Designing a Minibinder Against HK97 gp10 Family Phage Protein

The target is an HK97 gp10 family phage protein from Bacillota, and the binder is a 64-residue minibinder.

Target sequence: MKINEVTTEIERALKEYTEDVEQGIEEVIKADVTAAVKELKNTSPKKTGEYAKGWTFKKESTQGEVKYTIYNKTKPQLTHLLEFGHAKRAGGRVAGKPHIAPVEEKLNQQVVQDIEAVIKGGRP

Starting binder sequence: MRYRIEIIQEFPSEEVMDEYGVDPAEYAAEYRNEPPRMTVNIDERALEKMSPESREVFERILRR

Computed backbone of the complex, before any changes:
């Protein structure tokens, strides 16, 4: 067997591994984003429930980038107000109810762990 | 390849502010330094926290 034939076979195997890892990374990112949206629905402030039910995501794939956007489709303009709270015109203050920041922190930690697990063969 | 996740926050509209009894000028002043969050760059954060071996593999993925 010639050295060039062995080198070509090794390169093919490395390419296949790399493509498998890339697919696994994309799968865990989608799963973790899906779980984050579910957690937002569970932990969001509820008055009628319409805001809490409004969390969703969309995926955008462009040249060289995969982006997930988590957003509230029913009451998007309540997000900052509810998270941080506000002063009232009549005096006093309504305290914020953090629900987005905790989910962001957990999602960021989980995605990093899951990506590394995929690289290491799909185990933590 | 680049991997990004965003979680969108928006400032309330005038209609929402009126409904909640919020003065727009006071809200803008209070949150002048706390703008809505837009982006979490997963690739950068992952590279910071990974072992050296995993980082090398991930960097190769990102360069593809």
């Amino acid at each position: 067997m010639k050295i060039n034939e062995v080198t070509t076979e090794i390169e093919r195997a490395l390419k296949e591994y790399t493509e498998d890892v890339e697919q696994g990374i994309e799968e865990v990112i989608k799963a973790d984003v899906t779980a984050a949206v579910k957690e937002l629905k569970n932990t969001s402030p509820k008055k009628t429930g319409e805001y809490a039910k409004g969390w969703t995501f969309k995926k955008e794939s462009t040249q060289g980038e995969v982006k997930y956007t988590i957003y509230n489709k029913t009451k998007p303009q309540l997000t900052h107000l509810l998270e941080f709270g506000h002063a009232k015109r009549a005096g006093g203050r309504v305290a914020g109810k953090p629900h987005i920041a905790p989910v962001e922190e957990k999602l960021n930690q989980q995605v990093v762990q899951d990506i590394e697990a995929v690289i290491k063969g799909g185990r933590p | 390849m680049r991997y990004r996740i965003e979680i969108i926050q928006e400032f309330p509209s005038e209609e929402v502010m009126d409904e909640y009894g919020v003065d727009p000028a006071e809200y803008a002043a209070e949150y002048r330094n706390e703008p809505p969050r837009m982006t979490v760059n997963i690739d950068e954060r992952a590279l910071e926290k990974m072992s050296p071996e995993s980082r090398e593999v991930f960097e190769r993925i990102l360069r593809r």

Everything below, structures and rankings alike, was computed rather than measured: the rankings are predictions that rest on how a model judged each interface.

Trial 1. The substitutions were V22A + E30R. The binder's Val22, in a loop, packed on target His86, and its backbone hydrogen-bonded to Arg89. Glu30, on helix 2, formed a salt bridge with target Arg93. The pair ranked level with the parent, which stayed in place. Ala22 kept both of Val22's contacts, while Arg30 set a like charge close to Arg93, and binder Tyr31 lost its hydrogen bonds. New backbone hydrogen bonds from Tyr20 and Asp23 to target His86 and Ala87 may have made up for this.

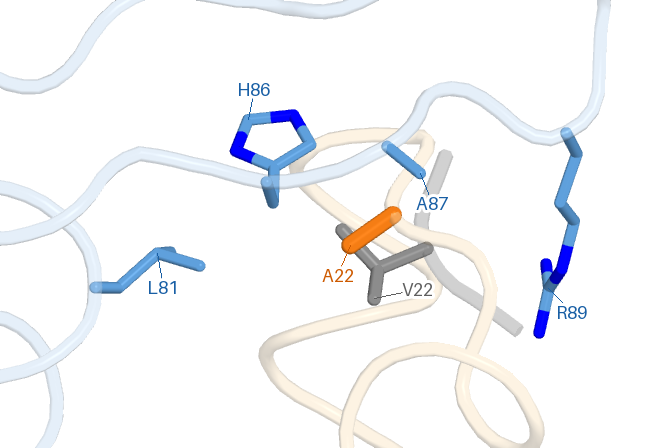
V22A, with the old side chain in gray, the new one in orange and target residues Leu81, His86, Ala87 and Arg89 in blue. Here and below, any dashes link polar atoms that lie close in one sampled model; a bond that most other predictions lack is treated as absent in the text.

Trial 2. Next came E6D + D23E + P36A + I42F. Glu6, on the binder's first strand, held a salt bridge with target Lys67, and Ile42 packed on target Val111. Asp23 and Pro36 made only marginal contact. No clear change was predicted, so the parent stood. The shorter Asp6 lost the salt bridge but kept its backbone pairing with Tyr68 and Ile70. Glu23 gained a salt bridge with Arg89, and Phe42 reached Ile29, Val111 and Ile115. These gains plausibly balanced the loss at position 6.

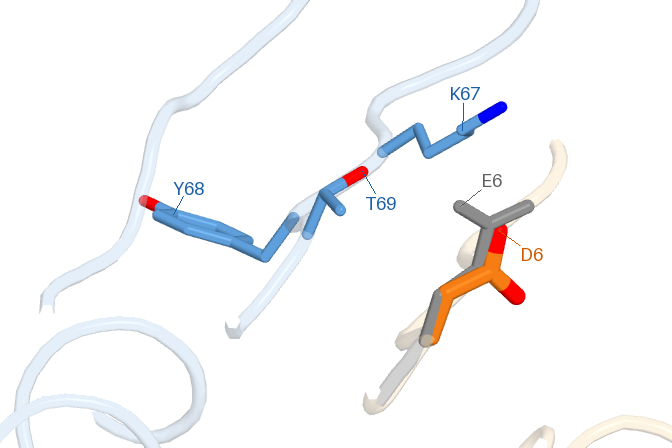
E6D beside target residues Lys67, Tyr68 and Thr69.

Trial 3. Four substitutions were made together: I8H + Y27Q + V40Y + I61K. In the parent, Ile8 packed on target Thr69 and Tyr71, Tyr27 on Leu81, His80 and His86, Val40 on Glu104, and Ile61 on Thr18, Val21 and Glu22. The set ranked worse and was dropped. Gln27 kept only His86, and Lys61 hardly met the target at all. Tyr40 still packed on Glu104, and His8 kept its backbone pairing. Swapping nonpolar or aromatic surface for polar side chains at 27 and 61 is a likely cause, though the trial cannot separate the four.

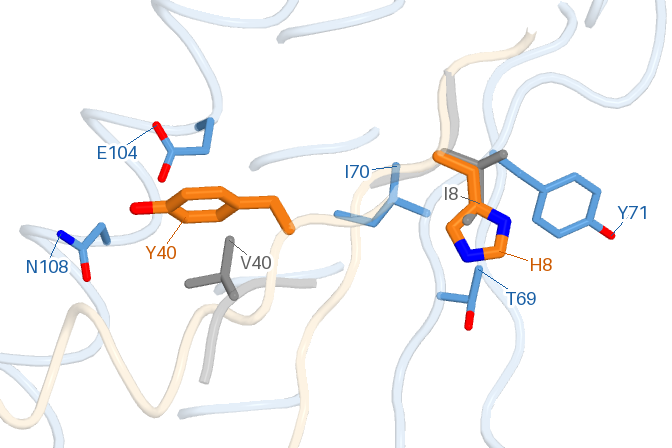
I8H and V40Y near target residues Thr69, Ile70, Tyr71, Glu104 and Asn108.

Trial 4. This set was Y20F + G21A + E30D + Y31H. Tyr20 packed on target Leu78 and Leu81, Gly21 paired through its backbone with Arg89, and Glu30 bridged to Arg93. Tyr31 packed on His80 and Phe84 and hydrogen-bonded to Arg93 and to the backbone of Phe84 and Gly85. The ranking barely moved, and the parent was kept. Phe20 and Ala21 preserved the old contacts. Asp30 lost the salt bridge, probably because its side chain is shorter, and His31 kept its packing but only the Gly85 hydrogen bond.

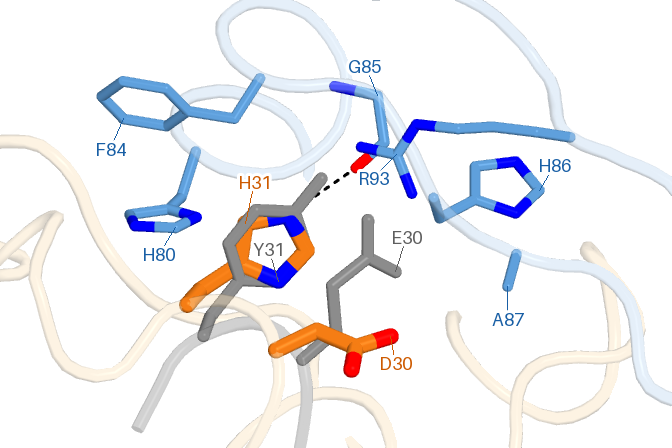
Y31H and E30D near target residues His80, Phe84, Gly85, His86, Ala87 and Arg93.

Trial 5. R4K + Y31H followed, on the same parent. Arg4 formed a salt bridge with target Glu65, packed on Lys67, and paired through its backbone with Val66 and Tyr68. Tyr31 was as described in trial 4. The result was again on a par with the parent, which was retained. Lys4 kept the backbone pairing and the packing but not the salt bridge, even though its charge was unchanged. His31 behaved as before, and small packing gains on Phe84 from binder Gln9 and Glu34 may have helped to hold the balance.

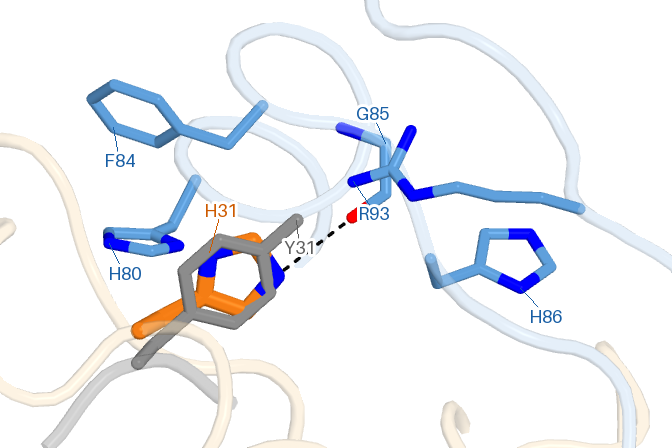
Y31H near target residues His80, Phe84, Gly85, His86 and Arg93.

Trial 6. Here I5F + E10N were tried. Ile5 packed on target Val33 and Leu107. Glu10 packed on Pro76 and made backbone hydrogen bonds to Thr79 and His80. The predicted effect was neutral, leaving the parent unchanged. Phe5 gave up Val33 but packed on Tyr68, Glu104, Leu107 and Asn108, and Asn10 kept every contact of Glu10. A larger nonpolar side chain seems to find room at position 5.

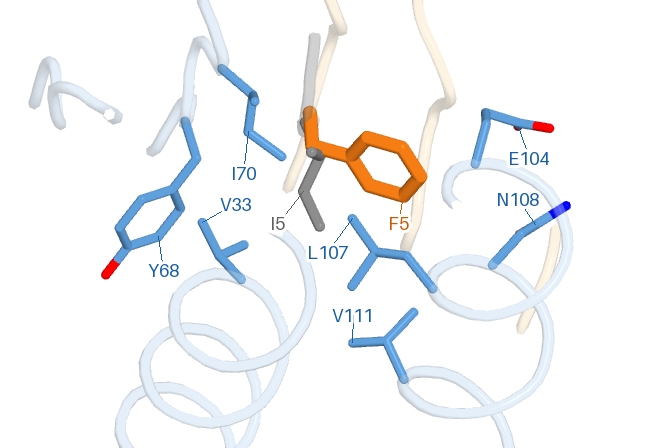
I5F among target residues Val33, Tyr68, Ile70, Glu104, Leu107, Asn108 and Val111.

Trial 7. The substitutions were F11L + D18E. Phe11, in a loop, packed on target His80, while Asp18, on helix 1, formed a salt bridge with Arg89. This design ranked about the same, and neither substitution was carried forward. Leu11 still packed on His80, and Glu18 still bridged to Arg89. Both swaps were conservative, one nonpolar and one acidic, which fits the flat outcome.

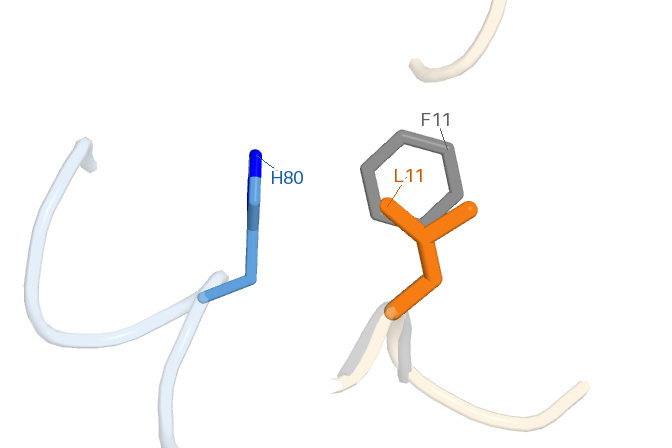
F11L beside target His80.

Trial 8. R45N + S51T came next. Arg45, on helix 3, packed on target Asn108. Ser51, in the loop before helix 4, hydrogen-bonded to Glu116 through both side chain and backbone. There was no real shift in ranking, so the parent remained. Asn45 made only slight contact with Asn108 and Val112, while Thr51, which also carries a hydroxyl, kept both hydrogen bonds.

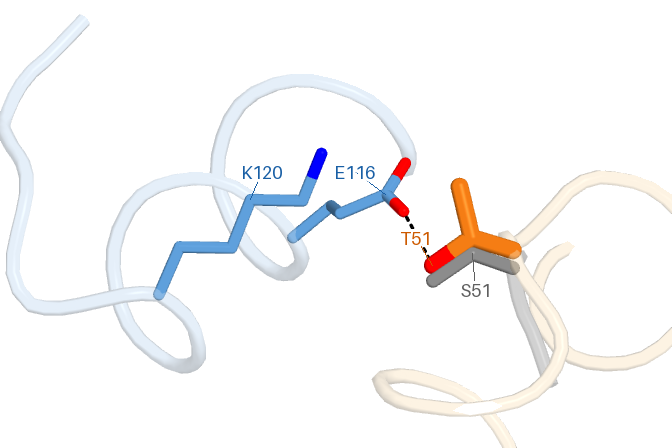
S51T beside target residues Glu116 and Lys120.

Trial 9. I8H returned, this time with Y20L. Ile8 packed on Thr69 and Tyr71 of the target, and Tyr20 on Leu78 and Leu81. The design came out even with the parent, which was kept. His8 held its backbone pairing with Ile70 and its packing on Tyr71, and Leu20 still packed on Leu81. That suggests I8H was not, by itself, a large part of the drop in trial 3.

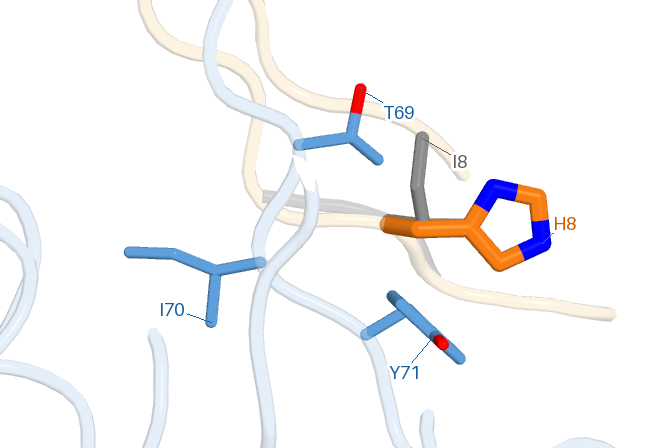
I8H beside target residues Thr69, Ile70 and Tyr71.

Trial 10. The set was M1R + E34T + M38Y + V40I. Met1 packed on target Gly64 and Glu65, Glu34 grazed His80 and Phe84, Met38 had no steady contact, and Val40 packed on Glu104. The design ranked better, and all four substitutions were carried forward as the new parent. Arg1 formed a salt bridge with Glu26, Thr34 hydrogen-bonded to His80 and packed on Phe84, Tyr38 packed on Ile100, Ala101 and Glu104, and Ile40 packed on Leu107 and Asn108. Each position gained a contact, so the credit cannot be divided.

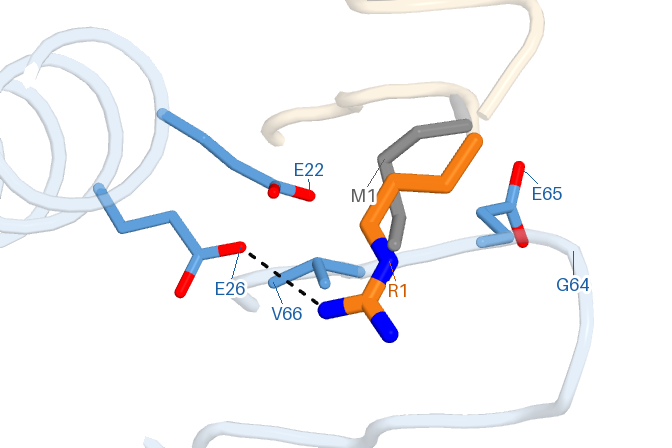
M1R near target residues Glu22, Glu26, Gly64, Glu65 and Val66.

Trial 11. On this new parent, I7P + L47A were tested. Ile7, on strand 1, packed on target Ile70 and Glu104, and Leu47 had no steady contact. The pair ranked worse and was set aside. Pro7 lost Ile70, and binder Tyr38 lost Ile100 and Ala101. Proline restricts the backbone and suits strands poorly, so I7P is the likelier culprit, though L47A was not tested alone.

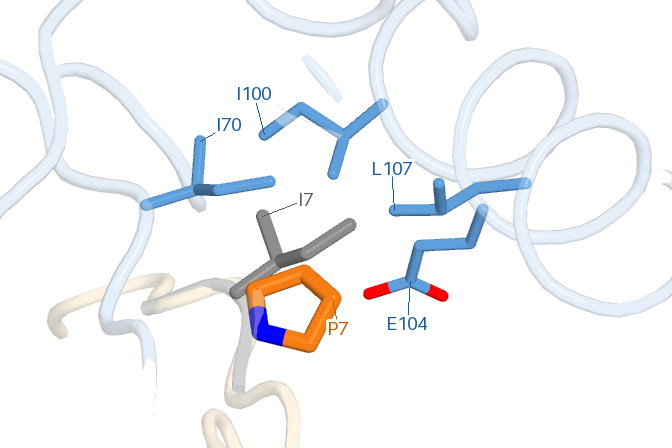
I7P near target residues Ile70, Ile100, Glu104 and Leu107.

Trial 12. R1M + R45F came next, the first restoring the original Met1. Arg1 held the salt bridge with target Glu26, and Arg45 now hydrogen-bonded to Asn108 and packed on Asn108 and Val112. The predicted effect was negative, and the parent kept both arginines. Met1 went back to packing on Gly64 and Glu65, with no charge to pair with Glu26, and Phe45 scarcely touched the target. Either loss could be responsible.

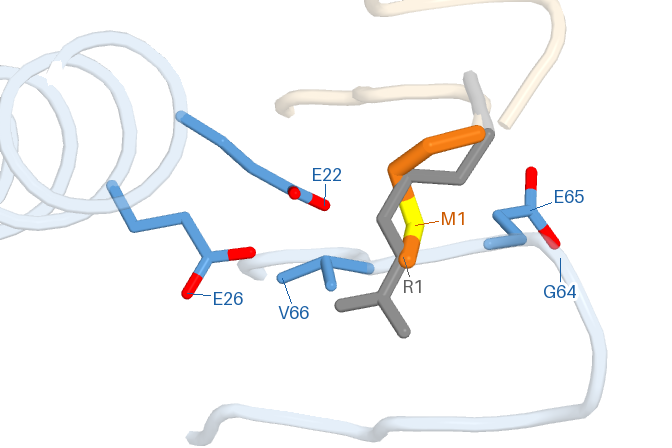
R1M near target residues Glu22, Glu26, Gly64, Glu65 and Val66.

Trial 13. The loop pair E10D + F11W was tried. Glu10 packed on target Pro76 and made backbone hydrogen bonds to Thr79 and His80, and Phe11 packed on His80. The ranking was essentially unchanged, so the parent carried on. Asp10 packed on Gln77 instead of Pro76 and kept the backbone bonds, and Trp11 stayed on His80. With F11L, this suggests that position 11 accepts nonpolar side chains of different sizes.

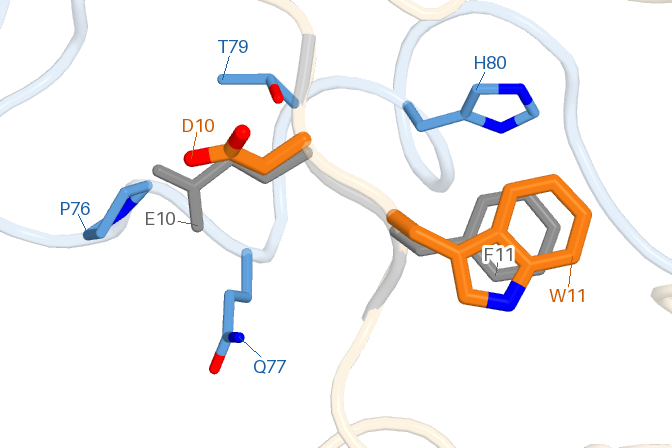
E10D and F11W near target residues Pro76, Gln77, Thr79 and His80.

Trial 14. The substitutions were P36L + I61V. Pro36 had no steady contact, and Ile61, on helix 4, packed on target Val21, Glu22 and Ile25. This pair ranked better, and both substitutions joined the parent. Val61 packed on Thr18, Val21 and Glu22, and Leu36 just grazed His80. Nearby, binder Tyr31 and Pro35 gained packing on Gly85 and Phe84, but three other binder residues lost contacts with Ile25 or Ile29. The contacts do not clearly explain the gain.

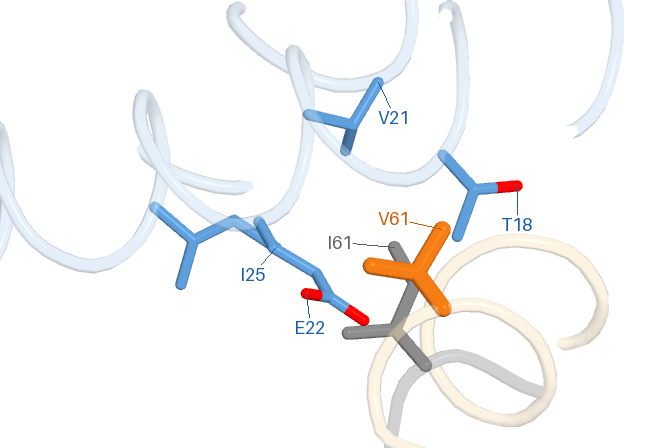
I61V near target residues Thr18, Val21, Glu22 and Ile25.

Trial 15. I5M + I7K changed two strand residues. Ile5 packed on target Val33 and Leu107, and Ile7 on Ile70 and Glu104. The design ranked far worse and was rejected. Met5 kept only Leu107. Lys7 gained a salt bridge with Glu104 but lost Ile70, and binder Thr34 lost its contacts with His80 and Phe84. A charged side chain in a largely nonpolar spot probably costs more than one salt bridge returns, although I5M may have contributed.

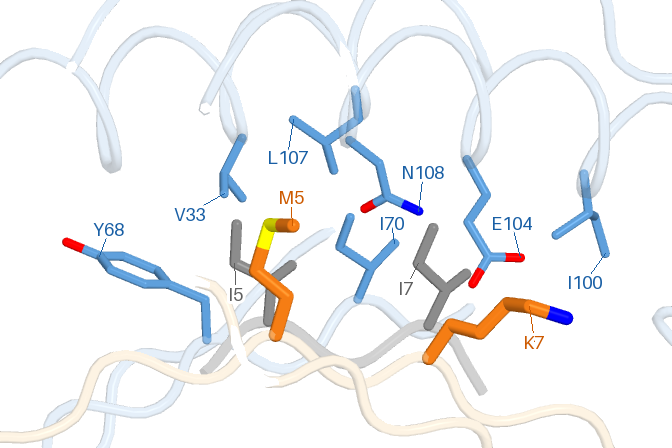
I5M and I7K near target residues Val33, Tyr68, Ile70, Ile100, Glu104, Leu107 and Asn108.

Trial 16. I40P + R45H followed. Ile40, on strand 2, packed on target Leu107 and Asn108, while Arg45 hydrogen-bonded to Asn108 and packed on Val112. A large predicted drop resulted, and the parent was untouched. Pro40 made only glancing contact, His45 kept just its packing on Asn108, and the more distant Thr34 and Pro35 lost contacts too. Proline's poor fit in a strand is a plausible cause, but R45H came with it.

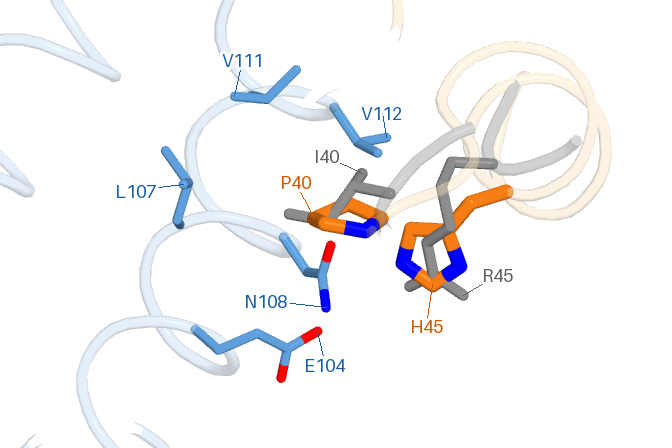
R45H and I40P near target residues Glu104, Leu107, Asn108, Val111 and Val112.

Trial 17. The pair was I7L + F58P. Ile7 packed on target Ile70 and Glu104, and Phe58, on helix 4, on Ile115 and Ile119. It ranked worse, so neither was kept. Leu7 held its contacts and added Ile100, whereas Pro58 lost both isoleucines. Proline tends to disrupt helices and lacks the aromatic ring, so F58P looks the likelier problem.

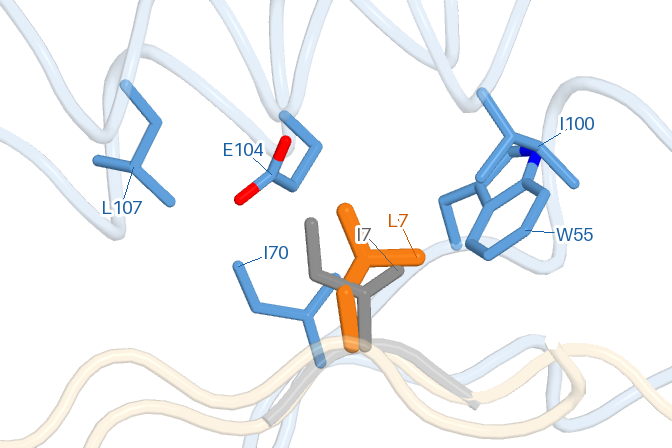
I7L near target residues Trp55, Ile70, Ile100, Glu104 and Leu107.

Trial 18. Four substitutions were combined: R1K + R4M + E10S + L36F. Arg1 bridged to target Glu26, Arg4 to Glu65, Glu10 packed on Pro76, and Leu36 brushed His80. The set fell behind the parent and was discarded. Lys1 bridged to both Glu22 and Glu26, but Met4, being uncharged, could not bridge to Glu65. Ser10 lost Pro76 while keeping its backbone bonds, and Phe36 made no steady contact. The lost charge at position 4 may matter, but R4K also lost that bridge without a drop.

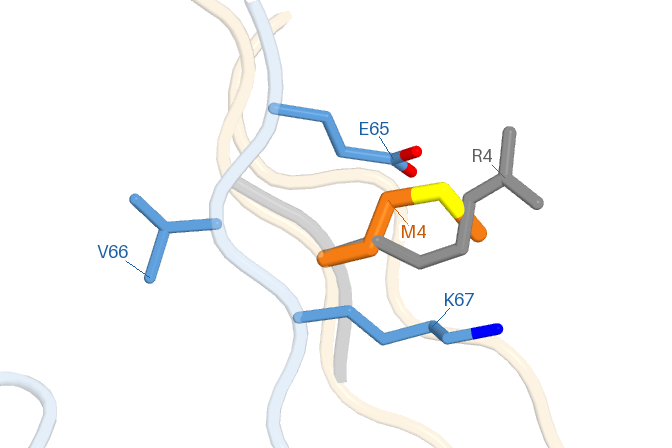
R4M near target residues Glu65, Val66 and Lys67.

Trial 19. The set was A29R + L36P + R45S + S54A. Ala29 had no steady contact and Leu36 only a slight one. Arg45 hydrogen-bonded to target Asn108 and packed on Val112, and Ser54 hydrogen-bonded to Glu116. The predicted effect was negative, and the parent stayed. Ser45 kept the hydrogen bond but lost the packing, consistent with its small size. Ala54 packed on Glu116 and Ile119 but, with no hydroxyl, lost its hydrogen bond. L36P also undid part of trial 14, so the cause stays open.

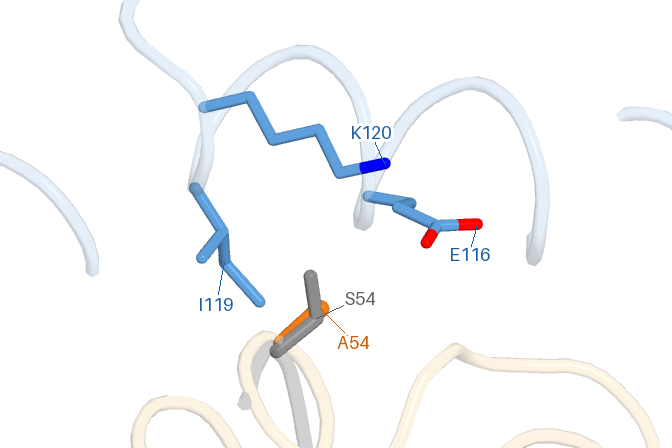
S54A near target residues Glu116, Ile119 and Lys120.

The best design overall was therefore the parent from trial 14, which carries M1R, E34T, P36L, M38Y, V40I and I61V and ranked better than the start.

Final binder sequence: RRYRIEIIQEFPSEEVMDEYGVDPAEYAAEYRNTPLRYTINIDERALEKMSPESREVFERVLRR

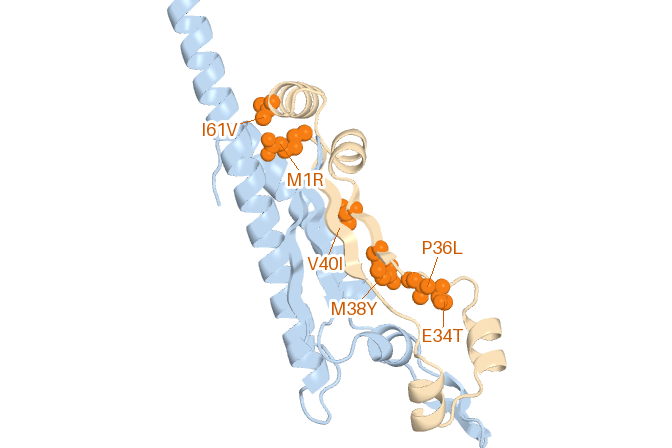
The whole final complex, with the target in pale blue, the binder in pale orange and the side chains that differ from the start as orange spheres.

What this target wants from a binder, as far as the predictions go, begins with a strand. Binder residues 2 to 8 pair through their backbone with target residues 64 to 70. Along that strand, positions 5 and 7 favor nonpolar side chains facing Val33, Ile70 and Leu107. Proline and lysine at 7 both appeared in designs that fell. Positions 38 and 40 extend this surface with Tyr and Ile, and proline at 40 is best avoided.

Charge matters at the edges. The predictions favor a basic residue at position 1, near Glu22 and Glu26, and at position 4, near Glu65, while acids at 18 and 30 suit Arg89 and Arg93. Not every salt bridge seems essential, since losing one at 4, 6 or 30 left some designs level.

On the helices, position 58 favors an aromatic side chain against Ile115 and Ile119, and position 61 a nonpolar one such as Val, not Lys. Arg is the safest choice at 45: Phe, His and Ser all appeared in designs that ranked worse, though always with other changes, and Asn was neutral in the earlier parent. Hydroxyls at 51 and 54 suit Glu116.

The loop at 10 and 11 and helix positions 20 and 31 look more forgiving, provided that 11 and 20 stay nonpolar or aromatic. Above all, the predictions warn against proline in strands or helices and against charge buried among the target's nonpolar residues. Most substitutions were tested in company, so these preferences are leads to test one at a time.